# Shaping a minibinder for a Streptomyces LysR-family protein

The target is a helix-turn-helix regulatory protein of the LysR family from Streptomyces, possibly just one domain of it. The site spans a helical face and the neighbouring strands and loops, with Phe, Val and Ser side chains among charged ones.

Target sequence: MLKPRHLLTLRTVVRTGSFVVAARELGYTASAISQQISALEKETGLVLFEREAHGVRATAAAHRLVDLSVPALAAMDDLDHEVHQLATGATAGCGWAVSPPPVSGSYHRRCRP

The starting design was an 86-residue minibinder: GRKELMKRIMEKGEAEFLKYRDAMRDAILEQDPDLSKKVADNLLNDIFNMARKEGRGSEGSVEAFDRLLREAGYDPDKVLDAAEAA

Predicted structure:
Amino acid sequence: MLKPRHLLTLRTVVRTGSFVVAARELGYTASAISQQISALEKETGLVLFEREAHGVRATAAAHRLVDLSVPALAAMDDLDHEVHQLATGATAGCGWAVSPPPVSGSYHRRCRP
Amino acid sequence: GRKELMKRIMEKGEAEFLKYRDAMRDAILEQDPDLSKKVADNLLNDIFNMARKEGRGSEGSVEAFDRLLREAGYDPDKVLDAAEAA
């Protein structure tokens, strides 16, 4: 199964043309980047990079895979945003701040952040 | 030694590097056995080209190659020893 992290790494290597530069940007070692690309090649059966005189060159398959990954990565970004909203909303927006607590009773637990 | 070999490689460029890359790649695969040969070769090519770009002259490029291998997470001594033995 394709993993979003591997696709993000692929996108960065395609853009930069360098495993070393991509590793620096993403905060990984180049060995970690290389492992992610190797796993992605194994999972897809695609050749993603070719040797070039001045670095590595993304193949047509790599460019195509990056393009195909855009909607999937956007959906994962949306999911991540919604999860952060749930975690923050559940803590900060216990609903009580929007609805004033009832006047009576000990059930008037004040909304807490 | 290793330093003199690497200076010659950096002076002569990719064609000379490729004579030793298989040995260097095998040393990388010893340190990172789940990596494919193709990806290991691509990583080495990238590090070599970056070292020549970042280095100033052959000595600077040798130092950059050593540093980039270390930053990548590999022991440069093992990689360079493999090249010298080849």
């Amino acid at each position: 199964m394709l993993k979003p992290r591997h696709l993000l790494t692929l996108r960065t290597v395609v853009r930069t043309g360098s495993f070393v530069v991509a590793a620096r940007e993403l905060g990984y070692t180049a060995s970690a980047i290389s492992q992610q690309i190797s796993a992605l090649e194994k999972e897809t059966g695609l050749v993603l990079f070719e040797r070039e005189a001045h670095g590595v060159r993304a193949t047509a398959a790599a460019h195509r895979l990056v393009d195909l990954s855009v909607p999937a990565l956007a959906a994962m970004d949306d999911l991540d945003h919604e999860v952060h909203q749930l975690a923050t909303g559940a803590t900060a927006g216990c609903g009580w701040a929007v609805s004033p607590p009832p006047v009576s009773g000990s059930y008037h637990r004040r909304c807490r952040p | 030694g290793r330093k003199e070999l690497m200076k010659r490689i950096m002076e002569k460029g990719e064609a000379e590097f490729l004579k030793y890359r298989d040995a260097m790649r095998d040393a990388i695969l010893e340190q990172d056995p789940d990596l494919s040969k193709k990806v290991a070769d691509n990583l080495l090519n990238d590090i070599f080209n970056m070292a020549r770009k970042e280095g100033r002259g052959s000595e600077g490029s040798v130092e950059a190659f050593d540093r980039l291998l270390r930053e990548a997470g590999y022991d440069p001594d093992k990689v360079l020893d493999a090249a010298e033995a080849a």

All structures and binding effects here are computed estimates that only experiments could confirm. Each trial mutated the best design so far, the incumbent, and was compared with it. Mutations always refer to the binder.

## Helix 3 and the loops at the interface

Trial 1, Val39Ala + Asn49Phe, was predicted to diminish binding. In the binder's helix 3, Val39 had rested against the target's Phe19, Ser34 and Ser38, while Asn49 touched target His54 and hydrogen-bonded to the backbone of Ala53. The variant could not be placed reliably on the target. Either the smaller side chain at 39 or the loss of the amide at 49 could have been responsible.

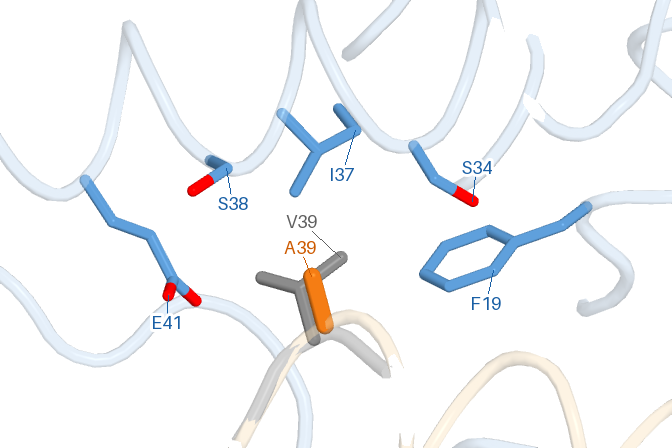
Val39Ala laid onto the earlier pose near target Phe19, Ser34 and Ser38, with the old side chain gray, the new one orange and target residues blue. Here and below, any dashes link polar atoms that lie close in one sampled model; only those that persist from model to model count as bonds in the text.

With Lys38Trp in trial 2, the modelled interaction got weaker. Lys38, also in helix 3, had lain against target Val47 and formed a salt bridge with target Glu50. Lysine suits such a mixed surface, having a greasy stem and a charged tip. Tryptophan brings bulk without the charge, which may be why no dependable binding arrangement emerged.

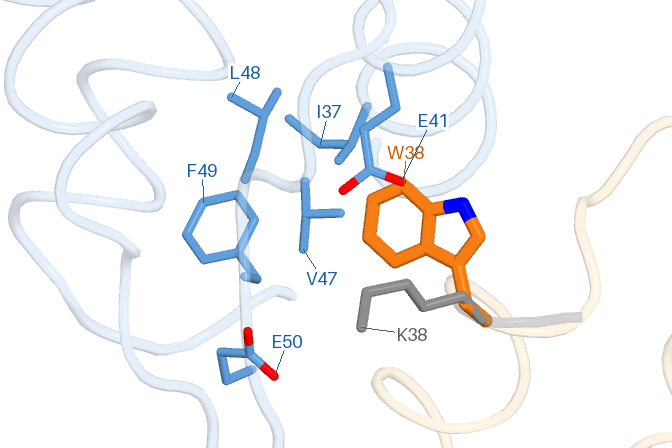
Lys38Trp laid onto the earlier pose near target Val47 and Glu50.

Trial 3 made Leu43Val, and predicted binding fell. This helix 3 leucine had leaned on the ring of target Phe19, whereas the variant's position on the target was uncertain. Valine is still hydrophobic, but it is shorter and less comfortable in a helix, so reach or shape probably mattered.

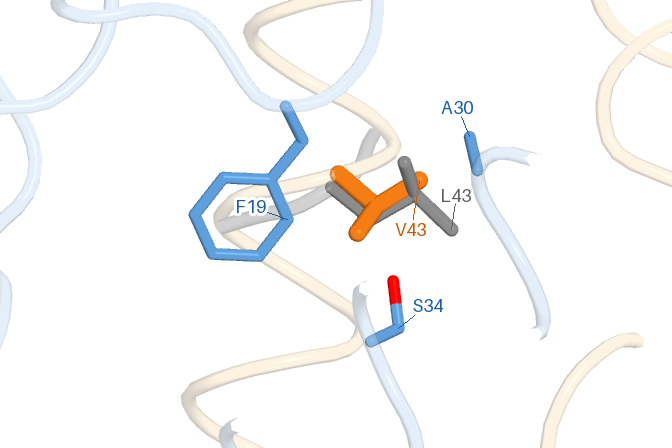
Leu43Val beside target Phe19, Ala30 and Ser34.

Val39Thr, in trial 4, left the modelled interaction about as strong as before. Threonine has nearly valine's shape, with a hydroxyl replacing a methyl. It stayed against the target's Ser34 and Ser38, lost touch with Phe19 and gained a hydrogen bond to Glu41. The trade appeared to be even, and the incumbent kept Val39.

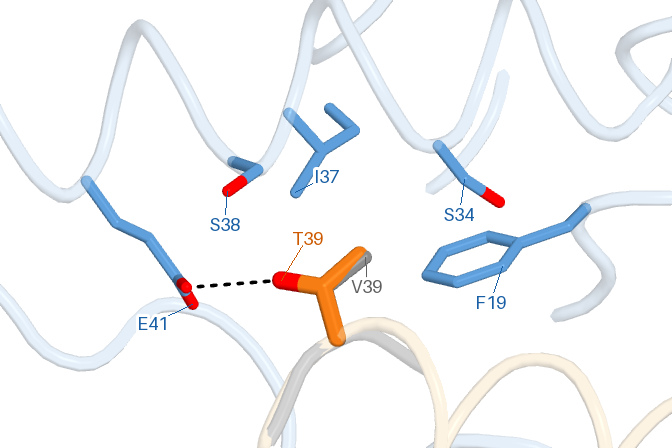
Val39Thr among target Phe19, Ser34, Ser38 and Glu41.

Trial 5 combined Asn49Ile + Glu54Tyr and was predicted to diminish binding. The mutations removed the amide that bonded to target Ala53 and the helix 3 acid that paired with target Arg24. With no trustworthy model of the bound variant, and two changes at once, the cause stayed open.

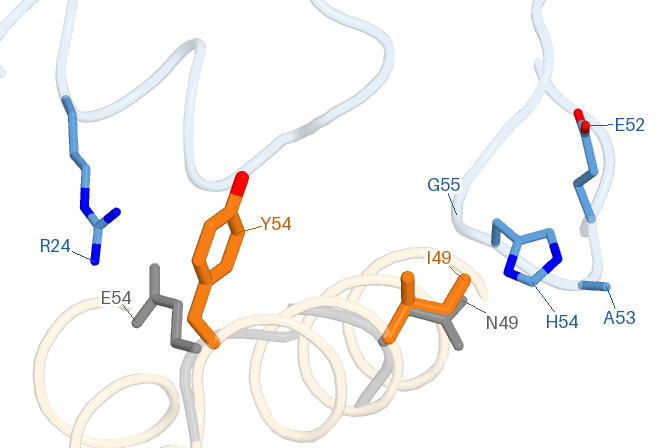
Asn49Ile + Glu54Tyr laid onto the earlier pose near target Arg24, Ala53 and His54.

For Leu35Val + Ala72Val in trial 6, the modelled interaction weakened. The binder's loop residue Leu35 had lain against target Ser34 and Gln35, and Ala72 in helix 4 had shared a backbone hydrogen bond with target Ser31. The variant found no convincing placement. Lost reach at 35 and crowding at 72 were both plausible.

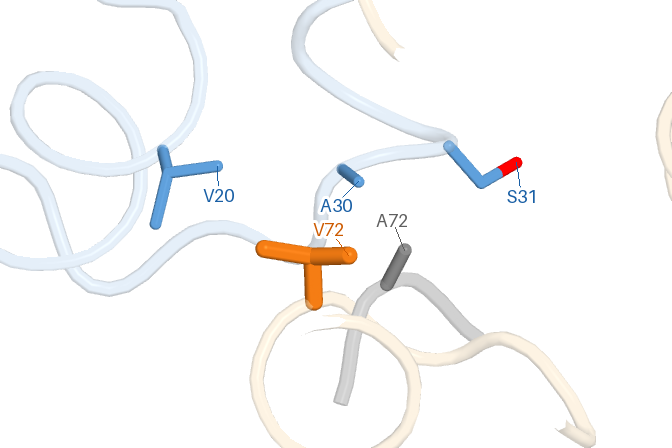
Ala72Val beside target Val20, Ala30 and Ser31.

Leu43Thr, trial 7, lowered predicted binding. Again the leucine next to target Phe19 was replaced, and again the complex could not be modelled with confidence. Threonine and valine are both short and branch close to the backbone, so the two results suggested that leucine's longer shape suited this spot.

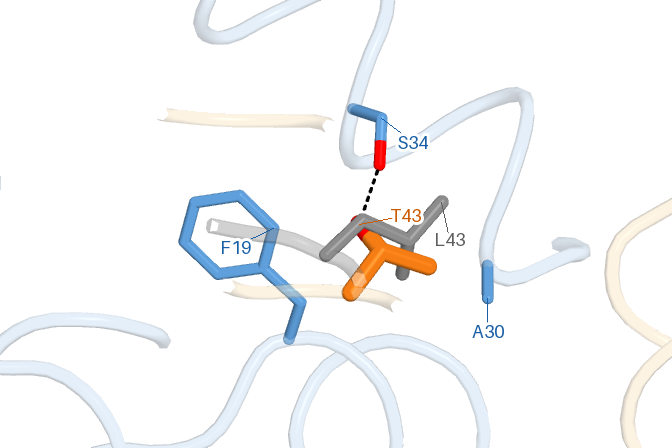
Leu43Thr beside target Phe19, Ala30 and Ser34.

## Around the target's Arg51 and Ser18

Trial 8, Leu18Ile, made no real difference to predicted binding. The leucine, in the binder's helix 2, had only grazed target Arg51, and isoleucine made no lasting contact at all. Binder Asn45 picked up hydrogen bonds to the backbone of target Glu52 and Gly55, without a net benefit. The mutation was not kept.

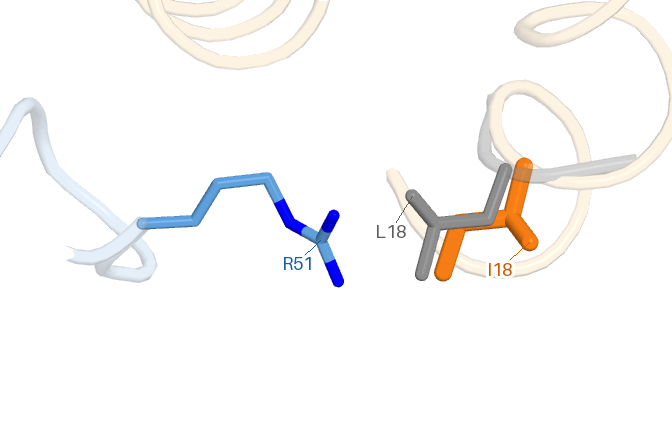
Leu18Ile near target Arg51.

The modelled interaction got weaker with Glu14Lys in trial 9. Glu14, in helix 2, had formed a salt bridge with target Arg51, and the variant had no well-defined place on the target. Lysine put a positive charge near an arginine that already had the binder's Arg21 close by, so repulsion was a likely contributor.

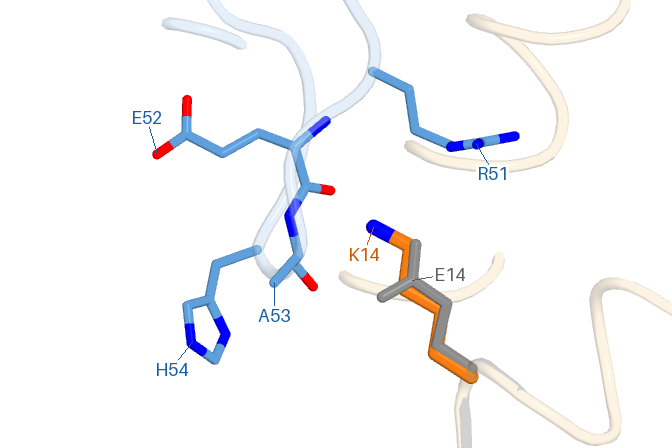
Glu14Lys laid onto the earlier pose near target Arg51 and Ala53.

Trial 10, Asn45Phe + Asp46Trp, was predicted to diminish binding. In helix 3, Asn45 had rested on target Arg51, while Asp46 hydrogen-bonded to the target's Ser18 and the backbone of Phe19 and Val20. A carboxylate is well suited to accepting bonds from backbone NH groups, and tryptophan cannot take over that job. The variant's placement was unreliable, though the two large rings could not be judged separately.

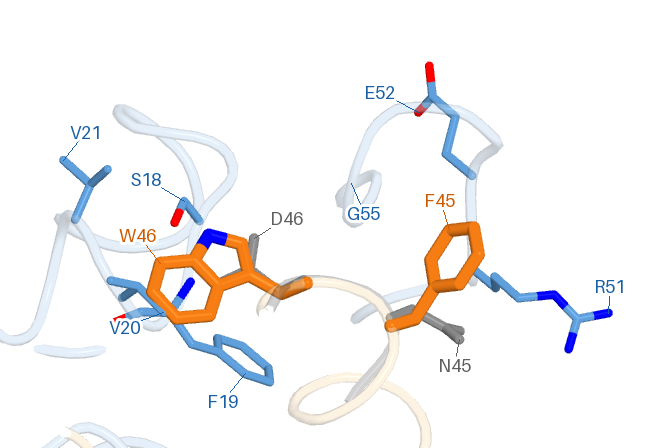
Asn45Phe + Asp46Trp laid onto the earlier pose near target Ser18, Phe19, Val20 and Arg51.

## Around the target's Ser31

Asp32Gln, in trial 11, was predicted to boost binding greatly. The aspartate, in a binder loop, had touched and hydrogen-bonded to target Gln35. Glutamine instead settled against target Ser31 and bonded to its backbone, and the backbone of binder Ala72 gained a further bond to that serine. Longer than aspartate and able to donate hydrogen bonds, glutamine seemed to help the loop and helix 4 hold the same spot together. This variant became the incumbent.

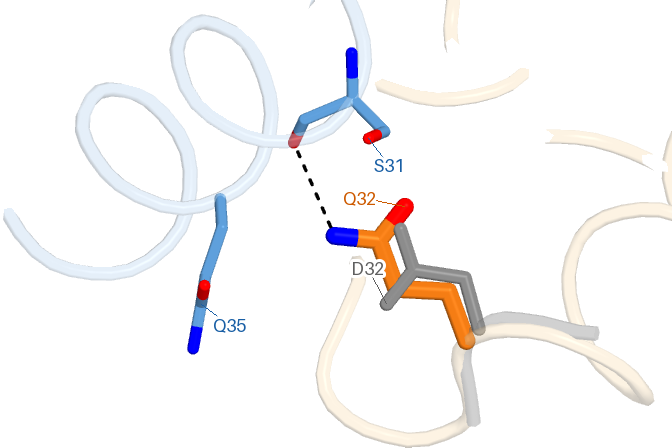
Asp32Gln with target Ser31 and Gln35.

Trial 12 tried Ala72His, and the modelled interaction weakened. Alanine had sat against target Ala30 while bonding to Ser31 through its backbone. Histidine reached target Thr29 and bonded to the backbone of Ala30, and binder Gln32 added a bond to Ser31. However, position 72 kept only part of its own bonding to Ser31, and binder Glu71 lost its salt bridge with target Arg24. The larger ring may have nudged helix 4 aside, costing more than the new contacts repaid.

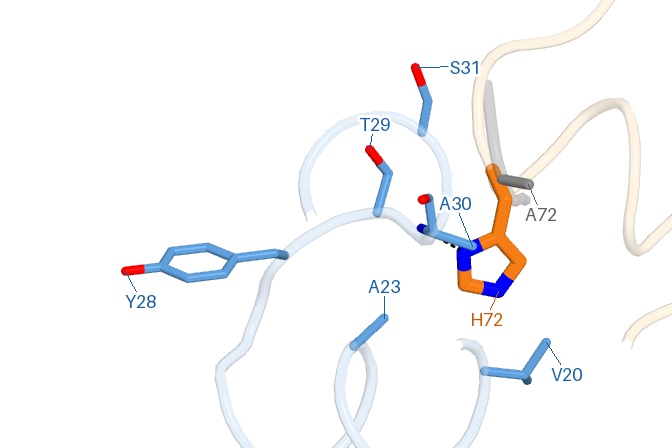
Ala72His beside target Thr29, Ala30 and Ser31.

## Helix 3 along the target's Phe19 and strands

With Asn42Val in trial 13, the modelled interaction got much stronger. The helix 3 asparagine had touched target Phe19 and Val56 and hydrogen-bonded to the backbone of Phe49. Valine gave up that bond but nestled among the target's Phe19, Phe49, Glu50, Arg51 and Val56. Burying a polar amide is costly, and a compact hydrophobic group probably fitted this pocket better.

Elsewhere, binder Glu14 came against target Ala53, and binder Asn45 bonded to the backbone of target Glu52 and Gly55, while binder Asn49 lost its bond to Ala53. Val42 joined Gln32 in the incumbent.

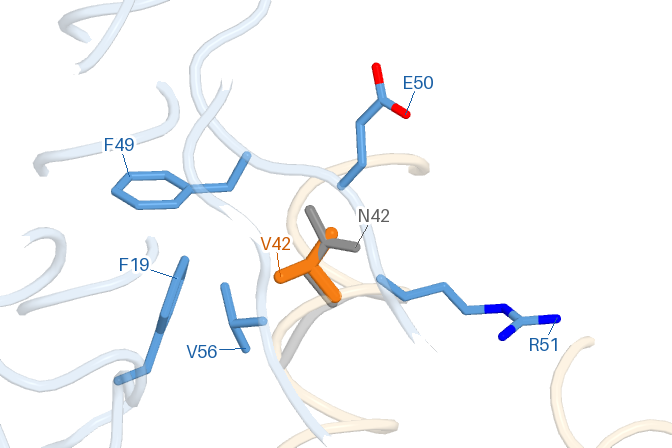
Asn42Val among target Phe19, Phe49, Glu50, Arg51 and Val56.

Trial 14, Asn49Ile, left predicted binding essentially unchanged and was not adopted. Asn49 by then only rested on target His54, and isoleucine touched both His54 and Gly55. This cast some suspicion on Glu54Tyr in trial 5, although Asn49 had still had a hydrogen bond to lose in that earlier design.

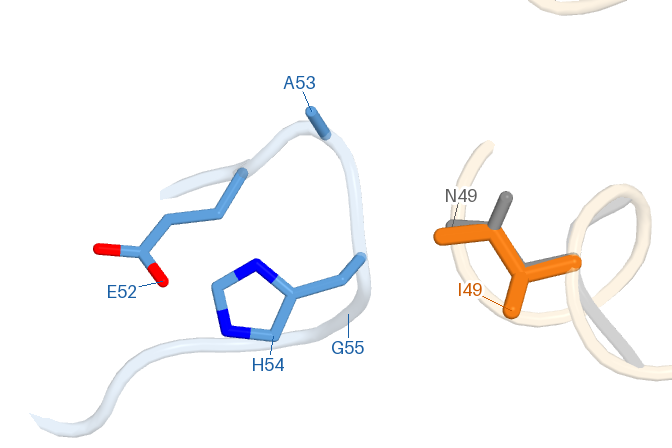
Asn49Ile beside target His54 and Gly55.

Leu35Thr + Leu43Arg, in trial 15, was predicted to diminish binding sharply. The leucines had covered target Ser34 and Phe19 respectively, and without them no credible complex emerged. Placing a charge beside Phe19 may have been costly, in keeping with the earlier preference for leucine at 43, but the threonine could also have contributed.

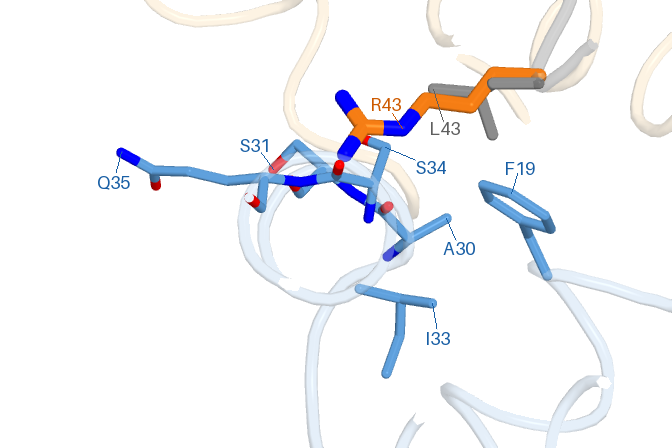
Leu43Arg laid onto the earlier pose near target Phe19, Ala30 and Ser34.

In trial 16, Ser36Gln + Asn49His, the modelled interaction held roughly steady. Loop residue 36 kept its backbone bond to target Ser38, bonded further to that serine and reached target Lys42. His49 bonded to the backbone of target His54 and touched Gly55, and binder Met50 met target Val21. Meanwhile, binder Gln32 and Lys38 no longer lay snugly against target Ser31 and Val47 respectively. Gains and losses apparently cancelled, and the incumbent stayed.

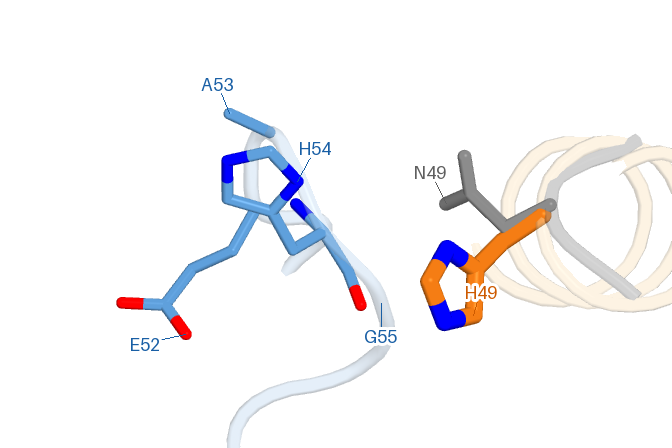
Asn49His beside target His54 and Gly55.

## Helix 2 and the target's arginines

Trial 17 paired Glu14Pro + Leu18Asp and was predicted to boost binding. Proline kept the contact with target Ala53 but gave up the salt bridge to target Arg51. Asp18 took over that bridge, where leucine had merely rested against the arginine, and binder Arg21 now also touched Arg51. The acid had in effect moved one turn along helix 2, perhaps to a better position. Neither mutation was tested alone, and both entered the incumbent.

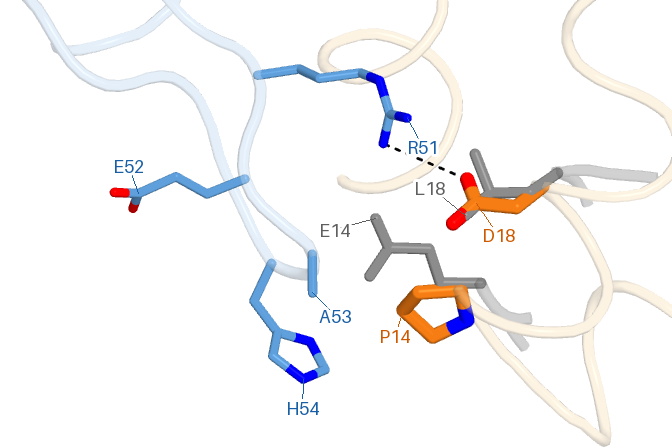
Glu14Pro + Leu18Asp near target Arg51 and Ala53.

Asp18Tyr + Arg67Glu, in trial 18, made the modelled interaction weaker. Tyrosine only brushed target Arg51, ending the salt bridge, and binder Pro14 slipped away from target Ala53. In helix 4, Glu67 removed a positive charge near target Arg24 but formed no stable contact. The lost bridge was the likelier cause, though the pair could not be separated.

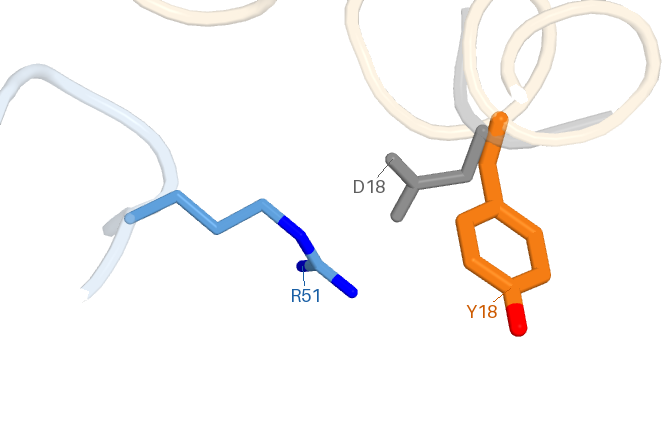
Asp18Tyr near target Arg51.

## The whole interface

The best design came from trial 17 and carried Glu14Pro + Leu18Asp + Asp32Gln + Asn42Val. Its interface was modelled with confidence, and its predicted binding was far stronger than that of the starting design.

Final sequence: GRKELMKRIMEKGPAEFDKYRDAMRDAILEQQPDLSKKVADVLLNDIFNMARKEGRGSEGSVEAFDRLLREAGYDPDKVLDAAEAA

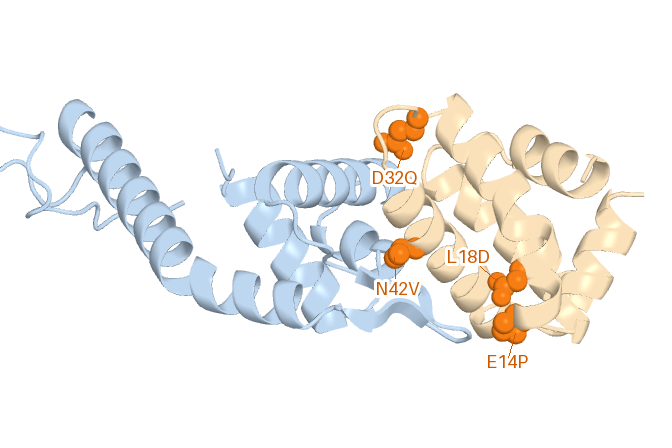
The final complex, with the target pale blue, the binder pale orange and side chains that differ from the start as orange spheres.

## What this target wants from a binder

The predictions favored a hydrophobic centre around target Phe19, with a compact valine at binder position 42 and leucine at 43. At target Ser31, they favored glutamine at binder position 32 and a small alanine at 72.

Around that centre, they favored complementary charges: binder Lys38 for target Glu50, and an acid in helix 2 for target Arg51, supplied in the best design by Asp18 alongside Pro14. That design also retained Glu54 and Glu71 facing target Arg24, Asp46 at the target's Ser18 to Val20 stretch, and Leu35 against target Ser34, though none of these was tested alone.

Binder position 39 tolerated threonine and 49 tolerated isoleucine, with no predicted gain. The predictions argued against shortening Leu43, putting bulky rings at 38 or 72, and leaving target Arg51 without an acidic partner. Extra contacts were not enough when existing ones were lost in exchange.